# A helical minibinder for a hemerythrin HHE domain

The target, a hemerythrin HHE cation binding domain-containing protein: MPSTTPRTQPSRKTATRSAAAPRTKTPDAVALLRADHKLVSELFDQFEKSRSTAKKKQLVAQICLELTVHAQVEEEIFYPEVQAALKDKELVPEARVEHQSIKDLIAAVEGVEPGGEDYDAKVKVMSEWVKHHVKEEQNEMFPKAKKSGLDMAELGERIAQRKEELLAQEQAKH

The starting design, a 78-residue minibinder: QEFDLSEEEFEEIMESAFGRAYYRRYRSIFQALWETFRSLREKYGMSPEEAIRLMKRLFGPEYKEHFDALFERLRRRQ

Predicted structure:
């Protein structure tokens, strides 16, 4: 009677995985962009309440930096992906026009010394147009983007990485 | 008392100038223009003319027609 059976040692381990690997907790793209909007809104509120010219200068510098970096990551990453996924002909083009208006307002405010003529009024105009732009994105674009099939977690990782790079670049210019 | 412009009067002016369909399509833009105008009047004491001139300088030509319509209707109310 043959008693010999070839022994074959497995050349690789096979393991049954019964649970999905934990996901990272990186905020998705919309959550990150909403957080930027909230921060800028809070900074404008602080400006409205301040009586210190030095504090106003500091707040405007931070607002302009946050808006510039925020707009750049949207233009480089978020807007192209959303425009393609939605085959959008209206929301993204309009948002880009609003970005240009905000960039013009930033330049107008940064060209004036704090305490100069109409300084607070110019910042108020900027705050109202940022508020309008934010409202349009949060009520129209973001809901459609979330339903588009885009990988919001992957976009979030790209946006977070790019934002960190842009902030470092701006700080290195000093 | 100097001229004051209510939100309802602003809406009437803009609907009359641009038509109802256009106004409703771009209502959020018109609301932003109203809030900006109101804030300049109330917080900074600007005359209606001063507020419109500042807004025209800051927003560039893409909103010129909006400010011109408002200015023209304000003149007619004098």
């Amino acid at each position: 009677m043959p008693s010999t059976t070839p022994r074959t040692q497995p050349s690789r381990k096979t393991a049954t995985r019964s649970a999905a690997a934990p996901r990272t907790k990186t905020p998705d793209a919309v959550a990150l962009l909403r957080a930027d909007h909230k921060l800028v809104s809070e900074l404008f509120d602080q400006f409205e309440k301040s009586r210190s010219t030095a504090k106003k200068k500091q707040l405007v510098a931070q607002i302009c930096l946050e808006l510039t970096v925020h707009a750049q990551v949207e233009e480089e990453i978020f807007y192209p992906e959303v425009q393609a996924a939605l085959k959008d002909k209206e929301l993204v083009p309009e948002a880009r026009v609003e970005h240009q208006s905000i960039k013009d307002l930033i330049a107008a405010v940064e060209g004036v010394e704090p305490g100069g003529e109409d300084y607070d009024a110019k910042v108020k105009v900027m705050s109202e147009w940022v508020k309008h732009h934010v409202k349009e994105e949060q009520n129209e674009m973001f809901p459609k983007a979330k339903k588009s099939g885009l990988d919001m977690a992957e976009l979030g990782e790209r946006i977070a990485q790019r934002k960190e790079e842009l902030l470092a670049q701006e700080q290195a210019k000093h | 008392q100097e001229f004051d412009l209510s939100e309802e009067e602003f809406e009437e002016i803009m609907e009359s100038a641009f038509g109802r369909a256009y106004y409703r399509r771009y209502r959020s833009i018109f609301q932003a223009l109203w809030e900006t105008f109101r804030s300049l009047r109330e917080k900074y004491g600007m005359s209606p003319e001063e507020a419109i001139r500042l807004m025209k300088r800051l927003f560039g030509p893409e909103y010129k027609e909006h400010f011109d319509a408002l200015f023209e209707r304000l003149r007619r109310r004098q």

The site is almost entirely helical. The target's L105, A121, V125 and W129 form a nonpolar strip, bordered by polar and charged residues such as E48, K122, K124, H132 and E136, with E90 on a loop. The binder lays helix 2 along this surface, with further contacts from helices 3 and 4.

Everything said here about structures and binding comes from computed predictions, not measurements. Each mutant is built on the working design, meaning the best one so far, and compared with it.

## The polar margins

First comes E35K/E62T, and predicted binding goes up. The binder's E35, on helix 2, only grazes the target's E128, while its replacement lysine sits near a like charge, the target's K135. On helix 4, E62 brushes the target's S101, and threonine brushes both S101 and V97.

Removing two negative charges may suit a site this rich in acidic residues, but the contacts offer no clear explanation, and neither replacement can be credited alone. Both enter the working design.

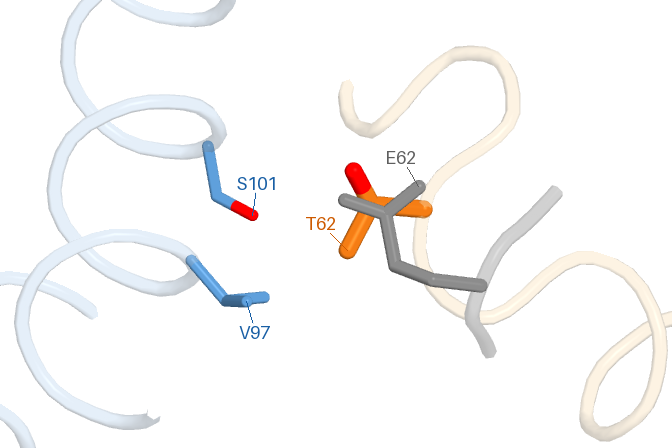
E62T beside the target's V97 and S101, with the old side chain in gray, the new one in orange and target residues in blue. Throughout, dashed lines are the polar contacts of just the one model drawn; a bond that most other predictions lack is treated as absent in the text.

The predicted effect of Q31K, judged against the working design, is a reduction in binding. Neither glutamine nor lysine at this helix 2 position keeps a steady contact with the target, so the contacts leave the loss unexplained. Q31 stays.

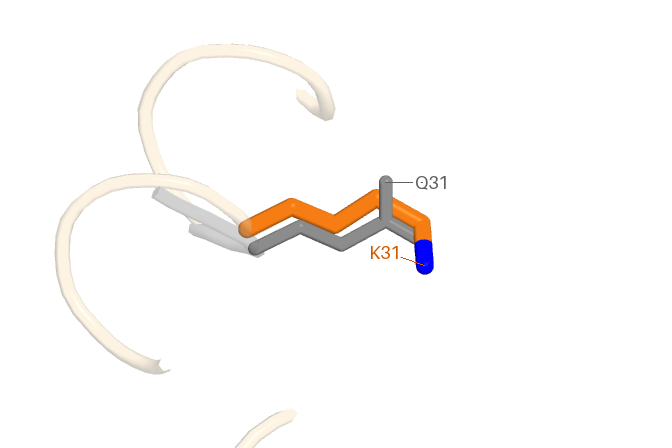
Q31K on the binder, with no target residue close enough to be drawn.

## Around the target's V125 and W129

Taken as a pair, T36Y/F59H appears to strongly disfavor binding in the model. In the working design, T36 on helix 2 rests against the target's V125 and E128, and F59 on helix 3 covers the target's S101, V125 and W129. The mutant cannot be placed reliably on the target.

Tyrosine may be too large for the threonine's space, and histidine may be too polar for the surface under the phenylalanine. Either or both could be responsible, and neither is kept.

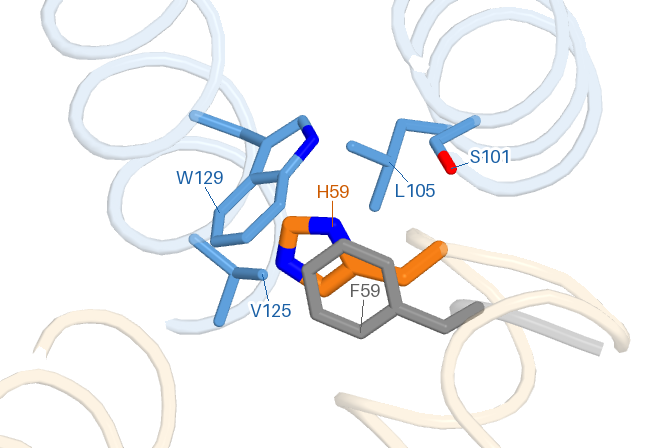
F59H, laid onto the earlier design's pose, with the target's S101, L105, V125 and W129.

With L58Y, predicted binding goes down sharply. The binder's L58, on helix 3, nestles among the target's L105, K122 and V125. Lysine can be a good neighbor for leucine, since most of its side chain is hydrocarbon. Tyrosine brings a rigid ring and a hydroxyl to this spot, and the model finds no convincing arrangement for the complex. L58 remains.

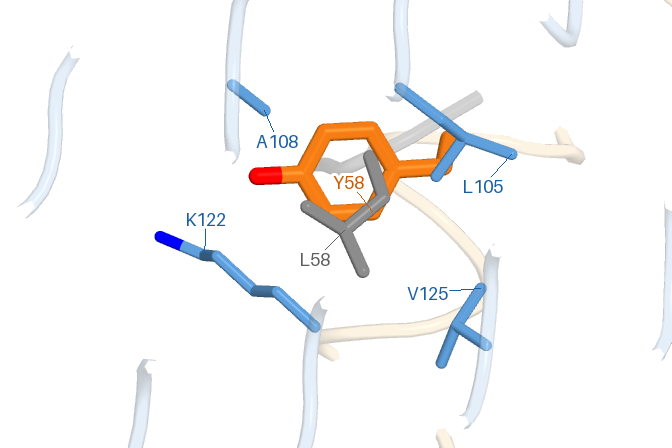
L58Y among the target's L105, A108, K122 and V125.

The effect of Y63L on computed binding is roughly neutral. Leucine at this helix 4 position leans on the target's W129 just as tyrosine does, suggesting that the contact does not require an aromatic ring.

Other contacts shift. The binder's P61 meets the target's D104, while T62 touches the target's Q100 and hydrogen bonds to D104. Meanwhile, the binder's S28 loses its hydrogen bond to the target's E136, and T36 and S39 come away from the target's E128 and K124, respectively. The gains and losses may cancel, and the working design keeps Y63.

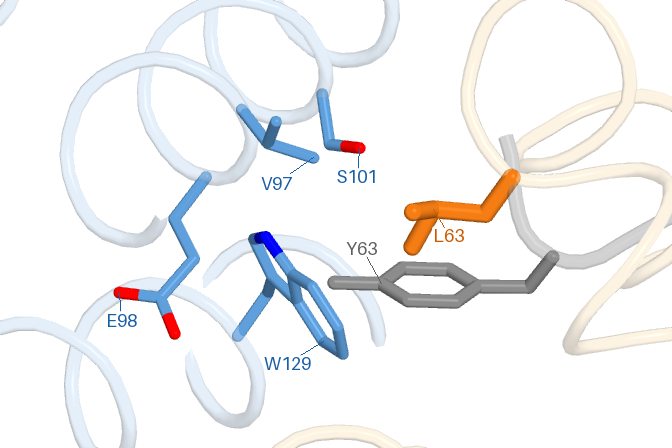
Y63L with the target's V97, E98, S101 and W129.

Taken on its own, L58F is predicted to disfavor binding heavily. The leucine's fit against the target's L105, K122 and V125 gives way to a complex with no dependable placement. Phenylalanine lacks tyrosine's hydroxyl, so the ring's size or shape is a likelier shared problem than polarity. The leucine is retained.

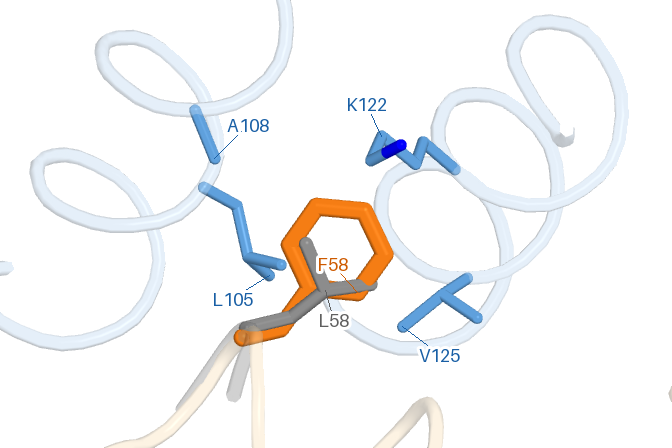
L58F among the target's L105, A108, K122 and V125.

With L58W, modelled binding again drops steeply. Tryptophan still reaches the target's K122 and V125, but touches A121 in place of L105. Helix 2 also changes partners: the binder's S28 hydrogen bonds to the target's E94 and E98 instead of E136, and R25 bonds to the backbone of the target's K89. The binder's T36 and S39 lose the target's E128 and K124.

New hydrogen bonds do not guarantee a better design. All three aromatics fare badly here, which suggests a space suited to a compact, branched side chain. L58 stays.

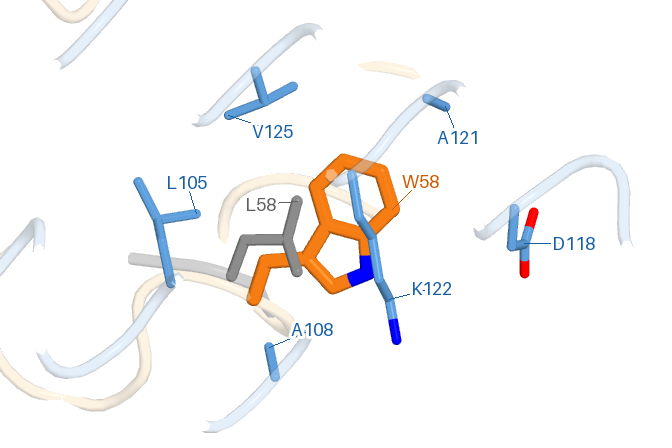
L58W with the target's L105, A121, K122 and V125.

## The two ends of the interface

The predicted effect of S39N/M46R is a large reduction in binding. The binder's S39, on helix 2, lies against the target's K124, and M46, in the following loop, skims the target's D118 and A121. An arginine near an aspartate could in principle form a salt bridge, but the mutant's position is too uncertain to assign any contacts. Both side chains grow, so crowding is possible, though their effects cannot be separated. The pair is dropped.

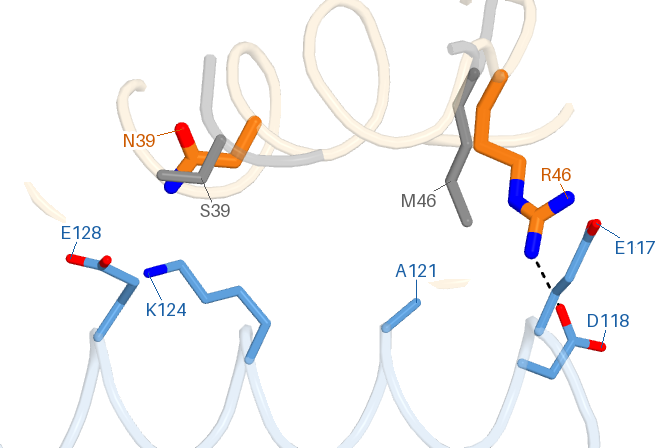
S39N/M46R near the target's E117, D118, A121, K124 and E128.

By itself, Y44R appears to weigh heavily against binding in the prediction. The binder's Y44, at the end of helix 2, does two jobs: it lies across the target's D120, A121 and K124, and it hydrogen bonds to the backbone of D120. With arginine, the model settles on no trustworthy complex. A flexible, charged side chain is probably a poor substitute for that ring and hydroxyl, so Y44 is kept.

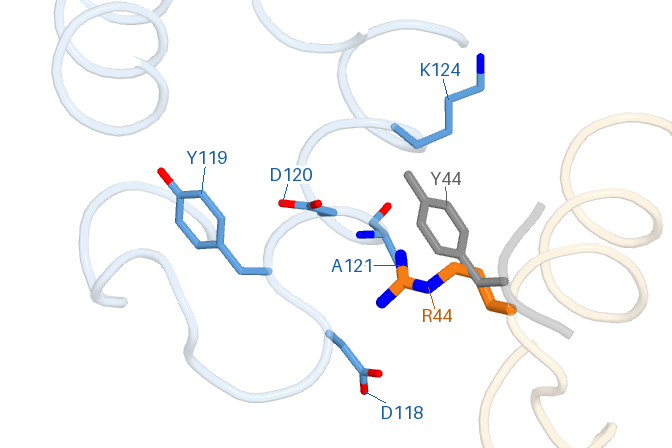
Y44R, laid onto the earlier design's pose, with the target's D118, D120, A121 and K124.

With S28Q, predicted binding falls a long way. Toward the other end of helix 2, the binder's S28 hydrogen bonds to the target's E136. Glutamine still touches E136, but the bond is gone. Both side chains can donate a hydrogen bond, so the likely difference is reach, with the short serine placing its donor at a suitable distance. S28 remains.

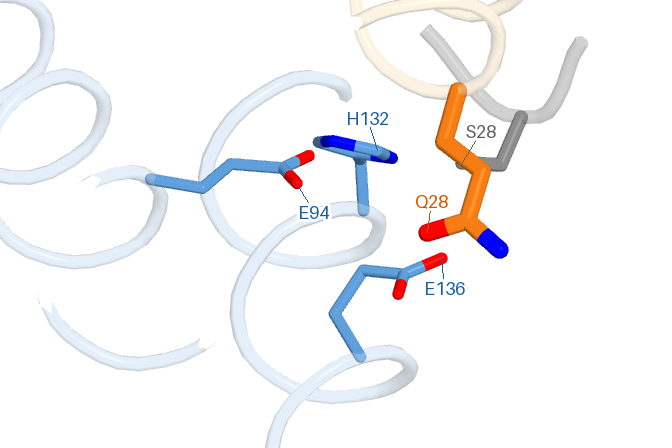
S28Q with the target's E94, H132 and E136.

The effect of L54Q on modelled binding is a marked reduction. The binder's L54, on helix 3, sits against the target's K122, whereas glutamine makes only glancing contact with K122 and D118. Leucine probably shields the lysine's hydrocarbon stem in a way that a polar amide cannot. The working design holds on to L54.

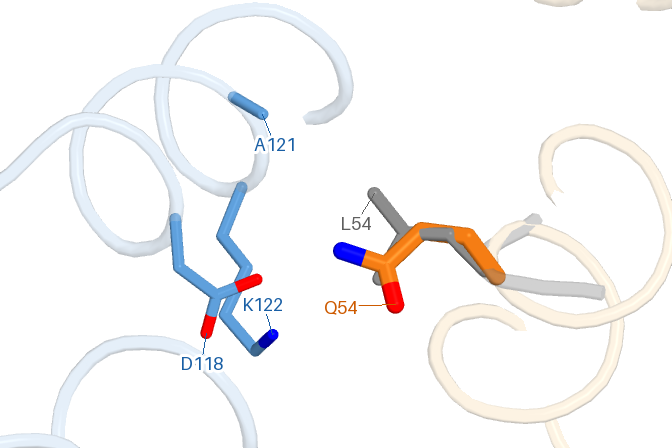
L54Q with the target's D118, A121 and K122.

Taken alone, R25H is predicted to disfavor binding strongly. The binder's R25, on helix 2, forms a salt bridge with E90 in a target loop. Histidine is shorter and mostly uncharged at neutral pH, and it hardly reaches E90. Losing the bridge with nothing evident in return may explain the drop. R25 stays.

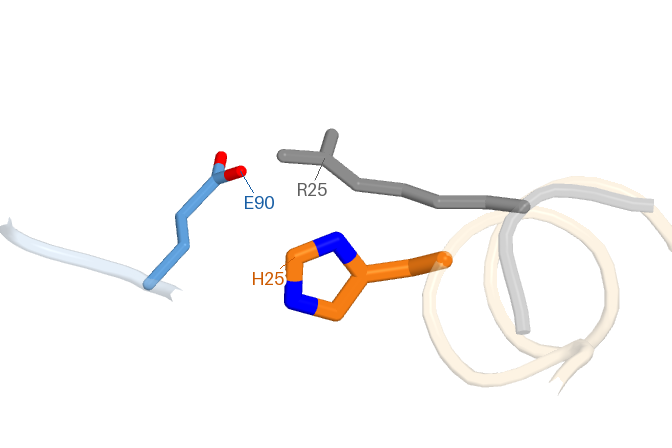
R25H beside the target's E90.

With Y44K, computed binding goes far down. Lysine keeps contact with the target's D120 and K124, but gives up A121 and the backbone hydrogen bond. Farther away, the binder's S28 trades the target's E136 for hydrogen bonds to E98 and H132, while T36 and S39 lose the target's E128 and K124.

As with arginine, a positive charge near the target's D120 does not seem to replace what tyrosine provides, and the target's K124 may repel it. Y44 stays in place.

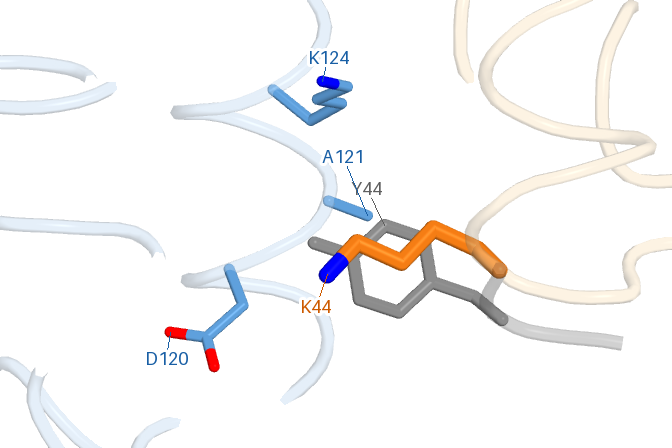
Y44K with the target's D120, A121 and K124.

## Helix 2 over the target's W129 and H132

The predicted effect of I29V, relative to the working design, is an improvement in binding. The binder's I29 lightly touches the target's W129 and H132. Valine, one carbon smaller, keeps those light contacts and also brushes the target's E94 and E98. Trimming the side chain may let the helix settle more comfortably, although such faint contacts are thin evidence. V29 joins the working design.

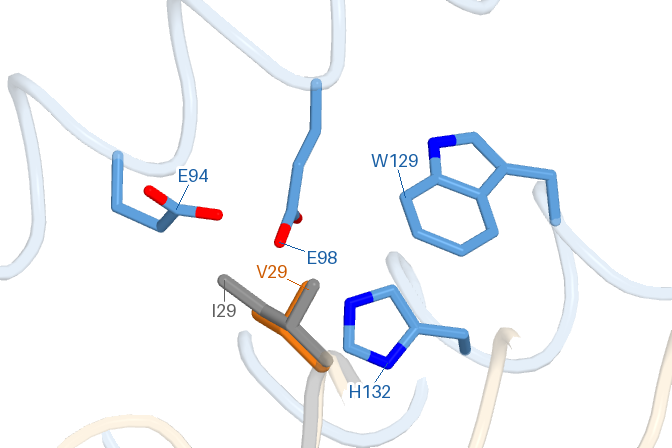
I29V with the target's E94, E98, W129 and H132.

On its own, L33F appears to favor binding in the model. Both leucine and phenylalanine lie against the target's W129, but the ring offers the tryptophan a broader, aromatic partner. The binder's Y26 also gains contact with the target's E94, and K35 is no longer close to the like charge of the target's K135.

In exchange, the binder's T36 leaves the target's E128, and R25 loses its salt bridge with the target's E90. That bridge therefore seems dispensable when other contacts compensate. F33 is carried forward.

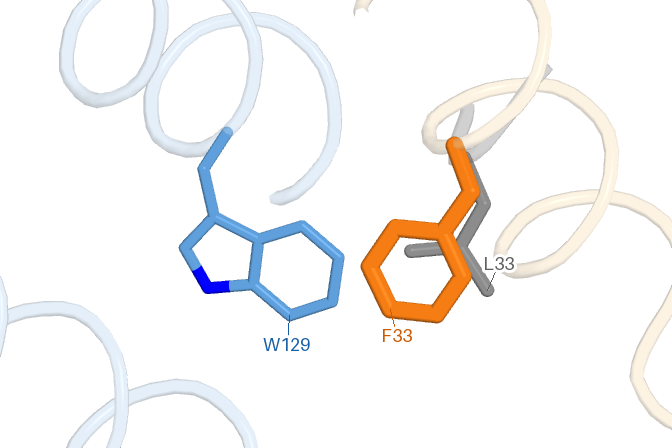
L33F beside the target's W129.

With A32L/K35Q, predicted binding goes down sharply. The binder's A32 tucks against the target's W129 and H132, while K35 just skims the target's E128. No reliable complex emerges for the mutant. Leucine may be too bulky for the alanine's niche, but the loss of the lysine's charge could matter too. Neither replacement is adopted.

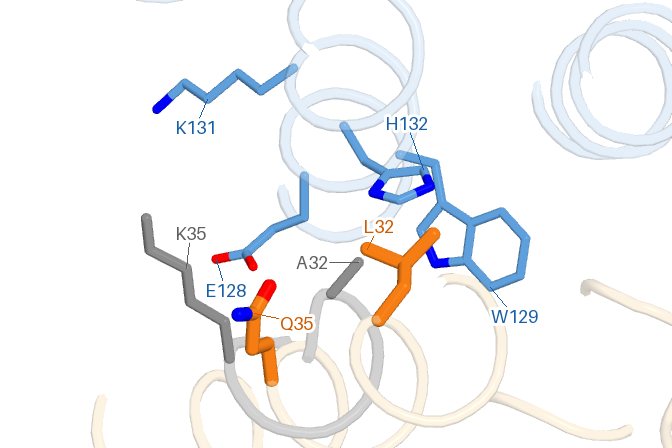
A32L/K35Q with the target's E128, W129, K131 and H132.

The effect of A32G on predicted binding is a large reduction. Without the alanine's methyl group, the binder loses this position's contact with the target's H132 and only grazes W129. The binder's T36 and S39 pick up the target's E128, but F59 pulls away from the target's S101 and L105, and R57 approaches the like-charged target K122. Glycine probably leaves a gap, and it also tends to destabilize helices. A32 stays.

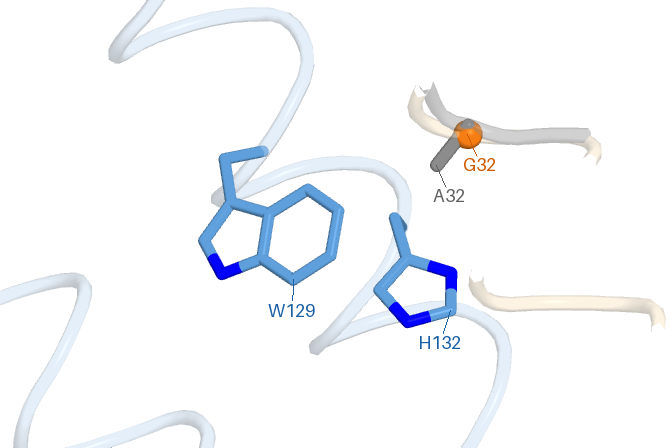
A32G with the target's W129 and H132.

## What this target wants

The best design overall carries I29V/L33F/E35K/E62T, and is predicted to bind much better than the start, with a confidently modelled interface.

Its sequence: QEFDLSEEEFEEIMESAFGRAYYRRYRSVFQAFWKTFRSLREKYGMSPEEAIRLMKRLFGPTYKEHFDALFERLRRRQ

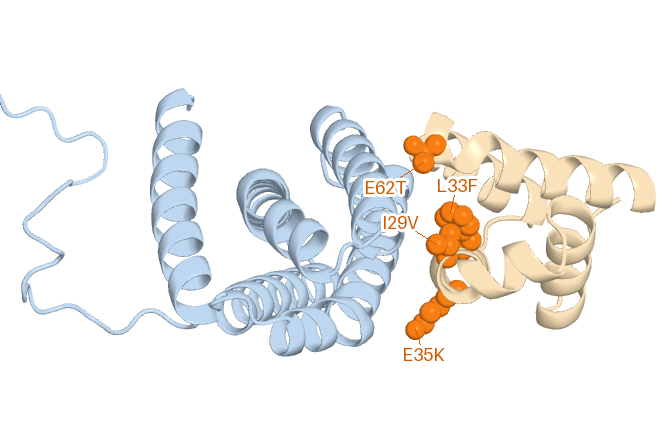
The whole final complex, with the target in pale blue, the binder in pale orange and side chains that differ from the start as orange spheres.

The predictions favor close, carefully sized nonpolar contacts. The binder's V29, A32, F33, F59 and Y63 surround the target's W129, with valine preferred to isoleucine at 29, alanine to glycine at 32 and phenylalanine to leucine at 33. Leucine does about as well as tyrosine at 63. The binder's T36, L40, L58 and F59 cover the target's V125, and L54 and L58 flank the target's K122.

Toward the ends, the predictions favor the binder's short S28 hydrogen bonding to the target's E136, and Y44 offering both a ring and a bond to the backbone of the target's D120. The binder's K43 also pairs with the target's E48, though no mutant tests this.

The predictions argue against aromatics at binder position 58, positive charges at 44, glutamine at 28 or 54, glycine at 32, histidine at 25 and lysine at 31. T36Y/F59H, S39N/M46R and A32L/K35Q are also disfavored, but only as pairs, just as E35K/E62T is favored only as a pair.